Engineer: This site on the GTP-binding protein Era from Salipiger mixes hydrophobic side chains with charged and polar ones, across helices and strands. How does a nanobody cover the greasy surface while satisfying the polar groups beside it?

The target sequence is: MTMALATMAGAETLYVPTIHALQGDGSYRDSPLKGSEQGVSLGECQSQAKRWKAKNAQAIALAQESLGGARRDAAIEVSCEKL

The starting nanobody is: QVQLVETGGGLVQPGGSLRLSCTASGFTFSSYAMNWVRQAPGKGLEWLSGIGAKGLYIYYADSVKGRFTISRDNAKNTLYLQMNSLQPDDTAVYFCAKPKDLLALLLGPSEEDYYWGQGTQVTVSS

Computed backbone of the complex, before any changes:
């Protein structure tokens, strides 16, 4: 009872900040941000995603140059994936 | 089959210049970003510069900014590195590198996510 209640009461919905990168064949390849594979709060996930995009703006620009049009706009995303 | 062949290395005096070339085959060169990476004796890989597929976006590491210039000629499937004001610390094997896919560009330097040439030796010495 007590352990089960503590587990349920302490359980939070966890999210993994995840990179989605459009490939040349139209598919996406996905990778969690290193260090957060076990999940974090939604707020921390959104923070990590924002910081990652800012830190990696140069790499994102290089990757996006390989794509054009609407594919470019959707090419690189970081989402918070529920565990 | 992806092939990358670097040329233009050699022995040069401090303050000198060299131009490296990387000839690419086995893929559509104009569709991929390309990178220059070096490895000094006994050291890890240092990512020096990258250039987007169309040559519109360019990146330099602080260690080479202002001295090195990356460029590409998509009609000749060739990547270039113009190296000026060379110093002994620039002594290394220089590689061109092609990302395997777009995610590789986003994950940072990882040998397994890139195709590599054989490298060309640059030695800066009096």
């Amino acid at each position: 009872m007590t352990m089960a209640l503590a587990t349920m009461a302490g359980a939070e919905t966890l999210y993994v900040p995840t990179i989605h990168a459009l490939q040349g064949d139209g598919s996406y390849r996905d990778s969690p941000l290193k260090g957060s594979e076990q999940g974090v709060s939604l707020g921390e996930c959104q923070s990590q995603a924002k910081r990652w995009k800012a830190k990696n703006a140069q790499a994102i620009a290089l990757a996006q140059e390989s794509l054009g049009g609407a594919r470019r706009d959707a090419a690189i995303e970081v989402s918070c994936e529920k565990l | 089959q992806v092939q990358l062949v670097e040329t233009g290395g050699g022995l040069v005096q401090p303050g000198g210049s060299l131009r490296l070339s990387c000839t690419a085959s086995g893929f559509t060169f104009s569709s991929y970003a390309m990178n220059w990476v070096r490895q000094a004796p006994g050291k890890g890989l240092e990512w020096l510069s990258g250039i987007g597929a169309k040559g519109l976006y360019i990146y330099y590491a602080d260690s080479v900014k202002g001295r090195f210039t990356i460029s590409r000629d998509n009609a000749k499937n060739t990547l270039y590195l113009q190296m000026n004001s060379l110093q002994p610390d620039d002594t290394a094997v220089y590689f061109c590198a092609k990302p395997k896919d777009l995610l590789a560009l986003l994950l940072g330097p990882s040998e397994e996510d890139y195709y590599w040439g054989q490298g060309t030796q640059v030695t800066v010495s009096s």

Analyst: Each mutation tells us something about that balance. All structures and outcomes here are computed from models of the interface, not measured. Numbering runs sequentially along each chain, without an antibody scheme.

Engineer: What happens with binder tyrosine 59 to glutamate in CDR2, plus leucine 102 to tyrosine in CDR3?

Analyst: The pair is predicted to be strongly deleterious. Tyr59 only grazes target Gln58, while Leu102 rests against target Ala63 and Leu67. The mutant has no reliable pose, and neither mutation can be blamed alone.

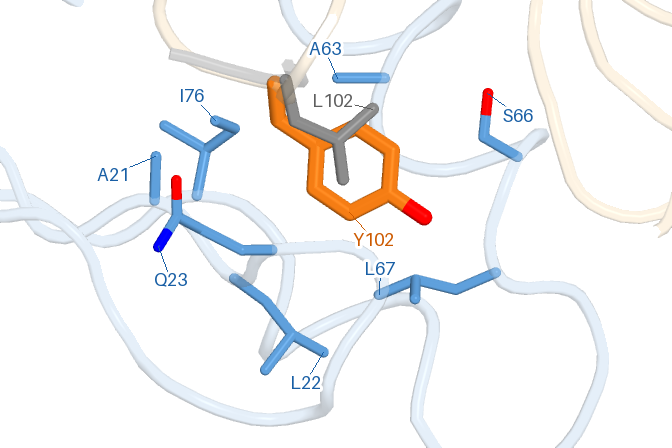
Leucine 102 to tyrosine, with the old side chain gray, the new one orange, and target residues including Ala63 and Leu67 blue. Each close-up shows one of several predicted models, with close polar atoms joined by dashes; the text counts only contacts that most of the models share.

Engineer: And lysine 54 to tyrosine with tyrosine 57 to proline, both in CDR2?

Analyst: The calculation disfavors them. Both original residues make backbone hydrogen bonds with target Glu65. Proline lacks an amide hydrogen and might disrupt that arrangement, but the new pose is uncertain and either mutation could be responsible.

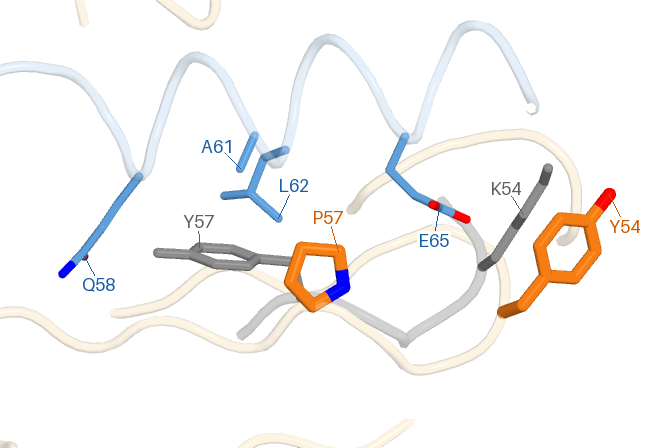
Tyrosine 57 to proline and lysine 54 to tyrosine, with target Gln58, Ala61, Leu62 and Glu65.

Engineer: What about glycine 52 to methionine, in the same loop?

Analyst: The modelled interaction gets much weaker. Gly52 just brushes target Leu62 and Glu65, and the mutant cannot be placed confidently. There may be no room for a long side chain.

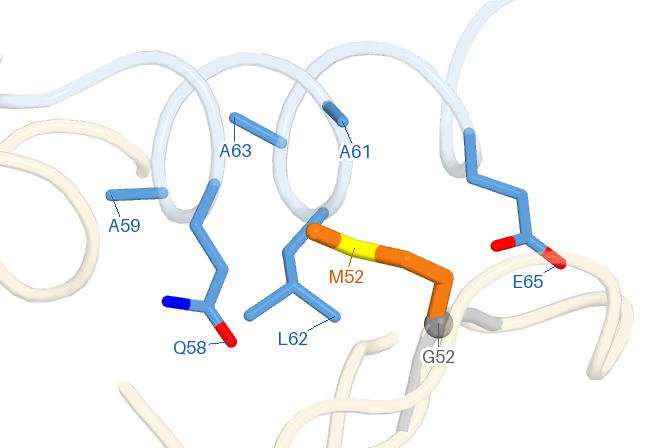
Glycine 52 to methionine, overlaid on the earlier pose near target Leu62 and Glu65.

Engineer: In CDR3, how does aspartate 101 to glutamine fare?

Analyst: It is predicted to be deleterious. Asp101 touches target Gln23 and forms a salt bridge with target Arg29. No dependable pose emerges for glutamine, but losing the negative charge is a plausible cause.

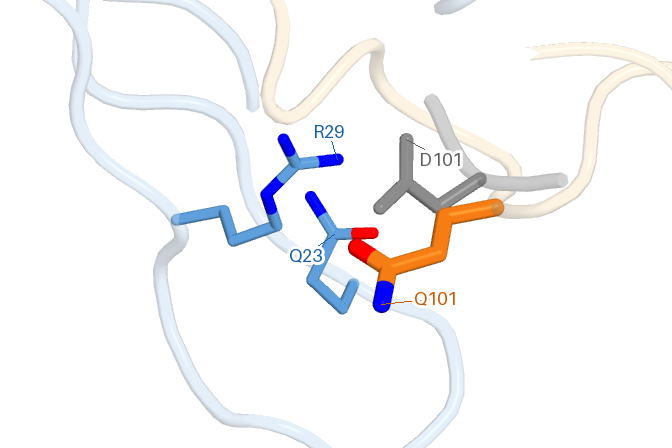
Aspartate 101 to glutamine, overlaid on the earlier pose beside target Gln23 and Arg29.

Engineer: What does glycine 52 to tyrosine do?

Analyst: The calculation strongly disfavors it, and the pose is again unresolved. A ring probably crowds the spot where glycine lets CDR2 approach the target helix.

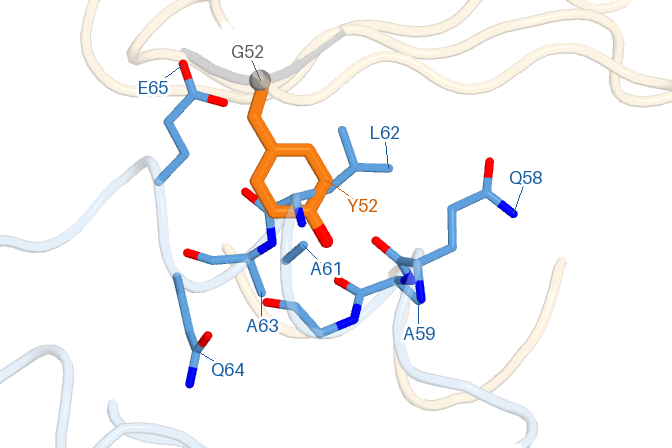
Glycine 52 to tyrosine, overlaid on the earlier pose along target residues Gln58 to Glu65.

Engineer: How about serine 31 to histidine in CDR1, with alanine 53 to valine in CDR2?

Analyst: The modelled interaction gets weaker. Both original residues meet target Ser66, binder Ser31 through a backbone hydrogen bond and Ala53 through packing. Extra bulk may interfere, though there is no trustworthy pose to show where.

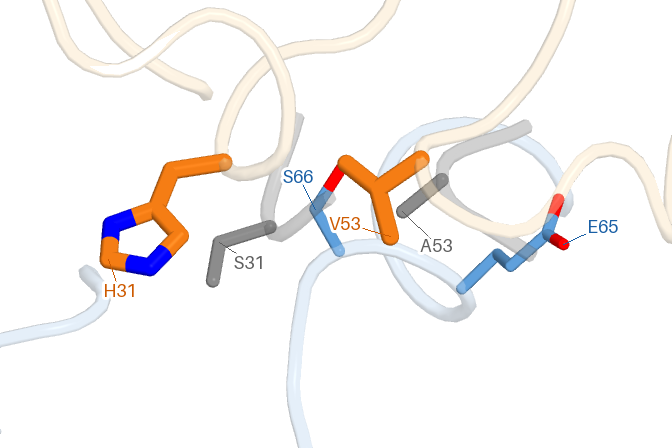
Alanine 53 to valine and serine 31 to histidine, with target Glu65 and Ser66.

Engineer: And lysine 54 to asparagine alone?

Analyst: That is predicted to be neutral, so the starting sequence remains the working design. Asn54 keeps the packing and backbone hydrogen bond with target Glu65, suggesting that lysine's charge is dispensable. Elsewhere, binder Leu102 gains contact with target Gln23 and Ser66, while Asp101 loses its contact with that glutamine.

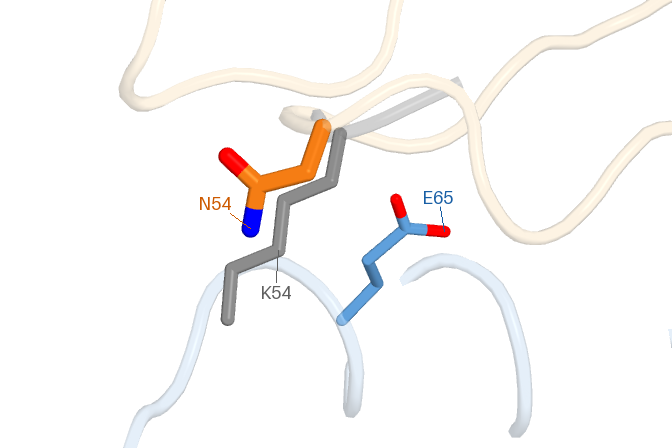
Lysine 54 to asparagine, beside target Glu65.

Engineer: Next door, what comes of alanine 53 to phenylalanine?

Analyst: It is strongly disfavored by the calculation. Alanine's methyl group fits against target Ser66, whereas the mutant finds no convincing placement. The space probably suits a small residue.

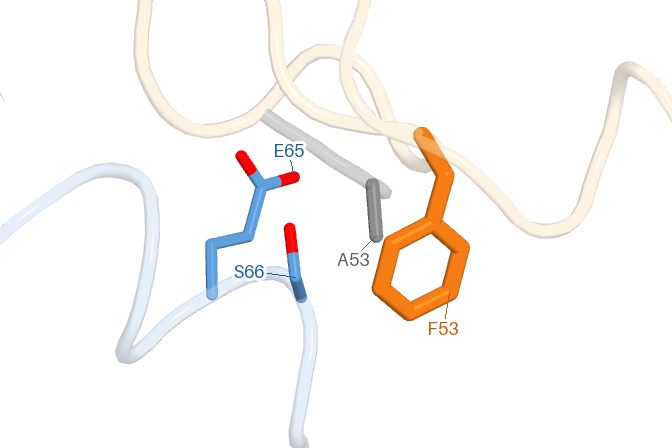
Alanine 53 to phenylalanine, near target Glu65 and Ser66.

Engineer: What about leucine 56 to alanine, also in CDR2?

Analyst: The prediction is deleterious. Leu56 lies against target Glu65 and makes a backbone hydrogen bond with it. Alanine could in principle keep that bond, so lost packing is the likelier cause, although the new pose is uncertain.

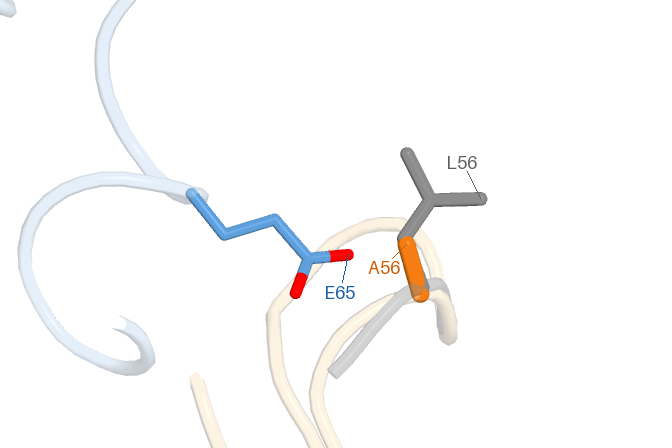
Leucine 56 to alanine, overlaid on the earlier pose beside target Glu65.

Engineer: How does alanine 33 to proline in CDR1 do with tyrosine 57 to serine?

Analyst: The pair is predicted to be beneficial and enters the working design. Pro33, like alanine, only skims target Leu62 and Ser66. Ser57 gives up packing against target Gln58 but adds a hydrogen bond to Glu65 alongside the backbone one. That bond may help, or proline may stiffen CDR1; their effects cannot be separated.

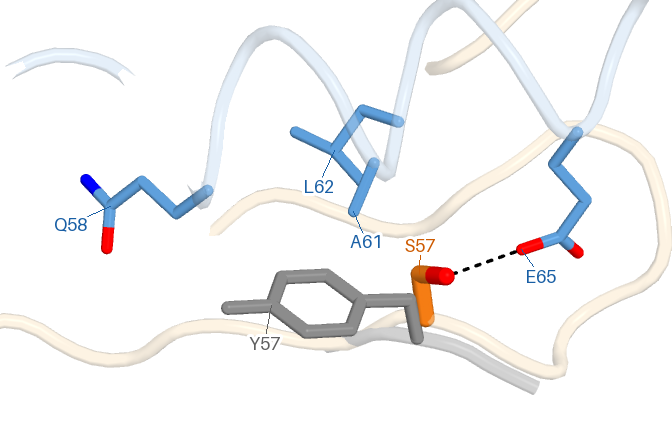
Tyrosine 57 to serine, with target Gln58, Ala61, Leu62 and Glu65.

Engineer: From there, what about binder serine 31 to arginine, with leucine 106 to arginine in CDR3?

Analyst: The modelled interaction gets weaker. Arg31 keeps the backbone bond to target Ser66. Leu106 nestles among target Trp52, Ala59, Ile60 and Ile76, of which Arg106 retains only Ala59. A charge likely suits this hydrophobic patch poorly, though Arg31 may contribute too.

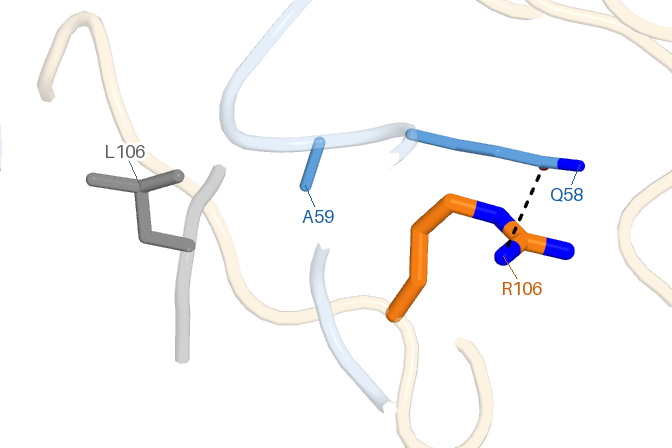
Leucine 106 to arginine near target Gln58 and Ala59, with the old binder overlaid on the new pose.

Engineer: And leucine 106 to phenylalanine?

Analyst: The calculation favors it, and it is carried forward. Phe106 keeps all of leucine's partners and also reaches target Asn56. The larger nonpolar ring probably fills the patch more completely.

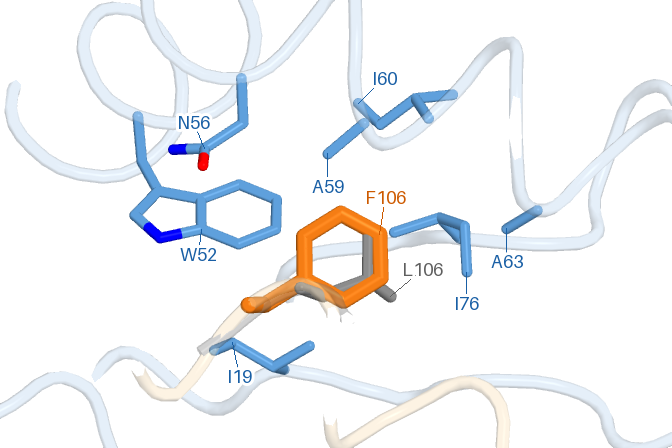
Leucine 106 to phenylalanine, among target Trp52, Asn56, Ala59, Ile60 and Ile76.

Engineer: Further along CDR3, what does aspartate 113 to asparagine do?

Analyst: The modelled interaction gets stronger, so Asn113 joins the working design. Neither residue contacts the target steadily, leaving no direct explanation. Elsewhere, binder Tyr59 gains packing against target Ala61 and Leu62, binder Ala53 loses its contacts with target Glu65, and binder Lys54 no longer sits near the like charge of target Arg72.

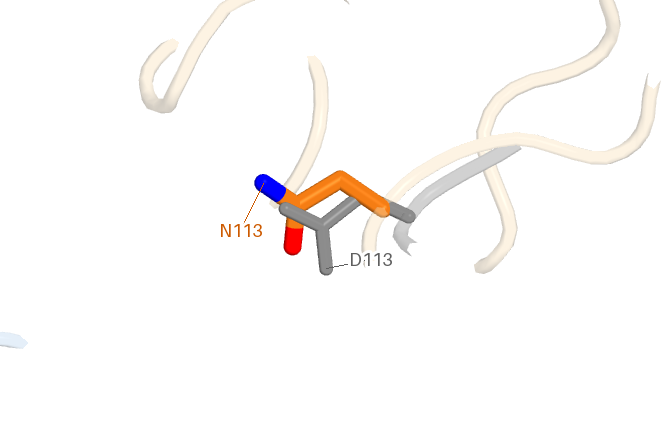
Aspartate 113 to asparagine, with no target residue close enough to draw.

Engineer: What about leucine 103 to lysine with phenylalanine 106 to glutamine, both in CDR3?

Analyst: Together they are predicted to be strongly deleterious. Leu103 covers target Ile19, Ala21, Arg29, Asp30 and Ser31 on the strands; lysine instead brings a positive charge near Arg29. Gln106 hardly reaches target Asn56 and Ala59. Repulsion and lost hydrophobic packing may both matter.

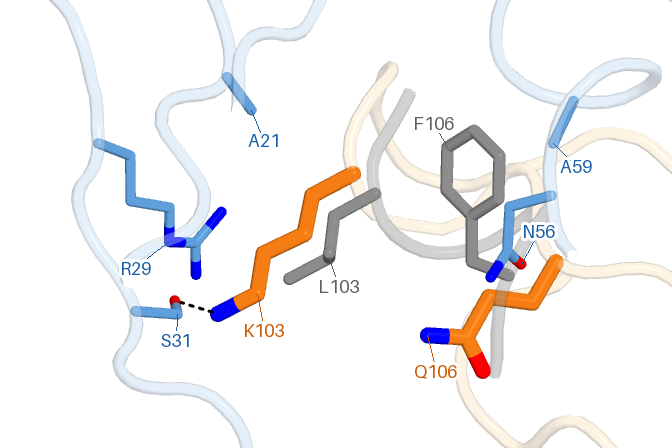
Phenylalanine 106 to glutamine and leucine 103 to lysine near target Arg29, Asn56 and Ala59, with the old binder overlaid on the new pose.

Engineer: How does leucine 103 to tryptophan compare with the working design?

Analyst: The calculation strongly disfavors it. Trp103 keeps leucine's partners except target Asp30, but binder Asp101 loses packing against target Arg29, and binder Leu102 loses its packing and backbone bond with target Gln23. The big ring seems to displace its neighbors.

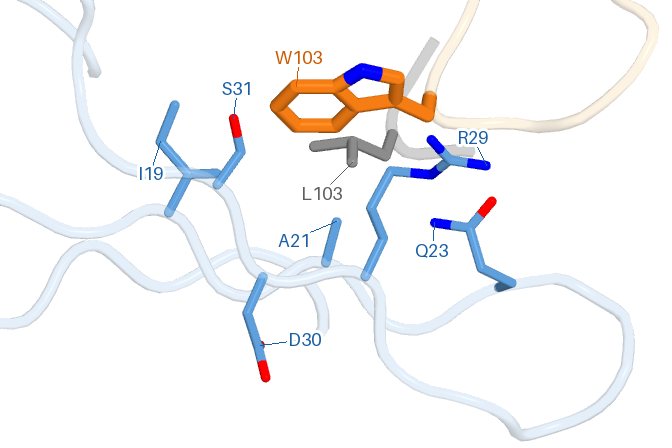
Leucine 103 to tryptophan, with target Ile19, Ala21, Gln23 and Arg29.

Engineer: And aspartate 101 to serine?

Analyst: This weakens the modelled interaction. Ser101 still touches target Arg29 but cannot form the salt bridge. Together with the glutamine result, that points to the value of the negative charge.

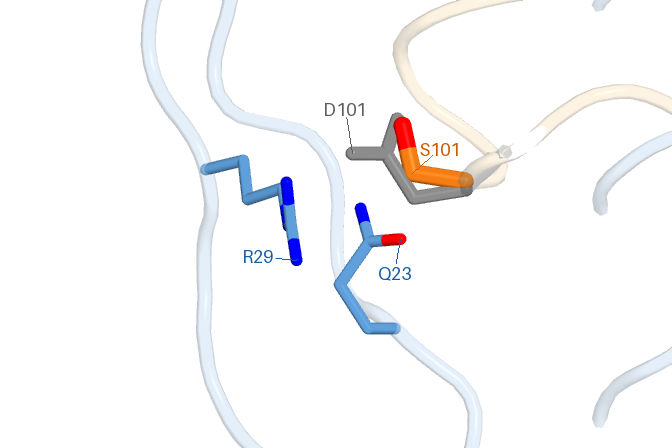
Aspartate 101 to serine, beside target Gln23 and Arg29.

Engineer: What happens with glycine 50 to phenylalanine in CDR2, plus leucine 103 to phenylalanine?

Analyst: That design is predicted to be strongly deleterious. Phe50 presses against target Leu62, which glycine scarcely touches. However, Phe103 loses target Asp30, binder Tyr59 loses target Ala61, and binder Leu102 loses packing with target Gln23. Either ring could be disturbing the fit.

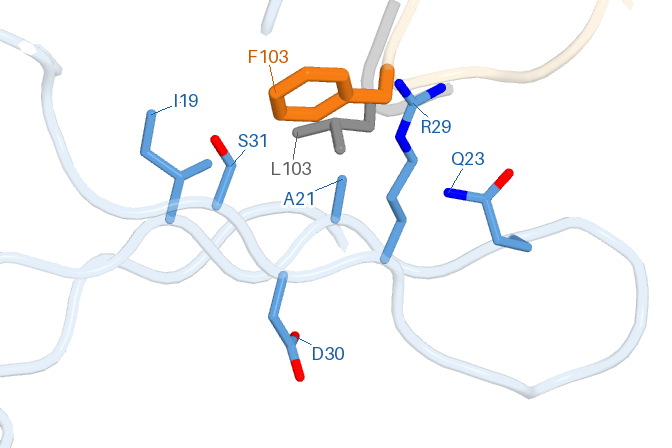
Leucine 103 to phenylalanine, with target Ile19, Ala21, Arg29 and Asp30.

Engineer: And glycine 52 to leucine?

Analyst: The modelled interaction gets far weaker. Glycine's light contact with target Leu62 and Glu65 gives way to an unresolved pose. As with methionine and tyrosine, crowding is the likely reason.

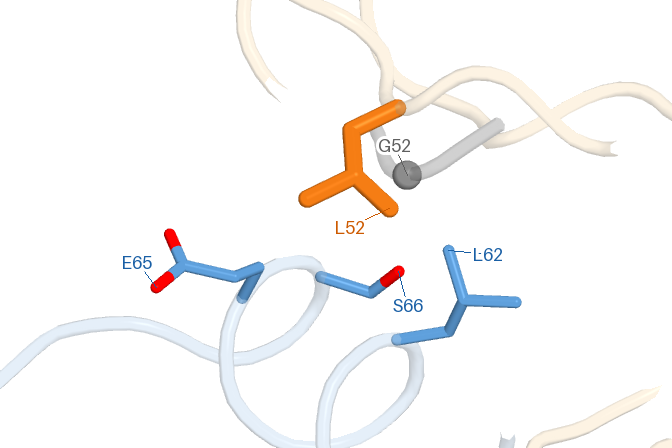
Glycine 52 to leucine, near target Leu62, Glu65 and Ser66.

Engineer: Which design comes out best overall?

Analyst: The one combining alanine 33 to proline, tyrosine 57 to serine, leucine 106 to phenylalanine and aspartate 113 to asparagine. The calculation strongly favors it over the start, and its interface is predicted with confidence.

Its sequence is: QVQLVETGGGLVQPGGSLRLSCTASGFTFSSYPMNWVRQAPGKGLEWLSGIGAKGLSIYYADSVKGRFTISRDNAKNTLYLQMNSLQPDDTAVYFCAKPKDLLALFLGPSEENYYWGQGTQVTVSS

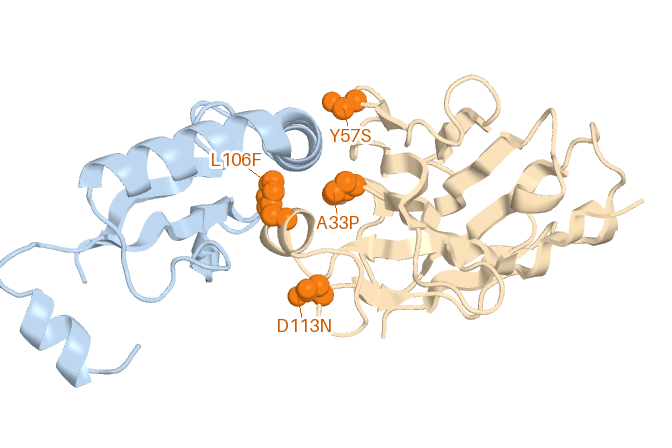
The final complex, with the target pale blue, the binder pale orange, and side chains that differ from the start as orange spheres.

Engineer: So what does this target want from a binder?

Analyst: The predictions favor a hydrophobic CDR3 with well-matched sizes: leucine at 103 against the target strands, phenylalanine at 106 beside target Trp52 and Ile60, and an acidic residue at 101 facing target Arg29. Binder Leu102 and Leu105 add packing along the helix.

In CDR2, they favor a close approach, with backbone hydrogen bonds from positions 54 to 57 to target Glu65, glycine at 52, alanine at 53 and leucine at 56. Position 54 tolerates asparagine. Ser57 is favored in combination with Pro33, and Asn113 is favored without steady target contact.

They argue against bulk at 52 or 53, tryptophan at 103, and losing the charge at 101. Paired mutations also suggest avoiding lysine or phenylalanine at 103, and polar or charged side chains at 106.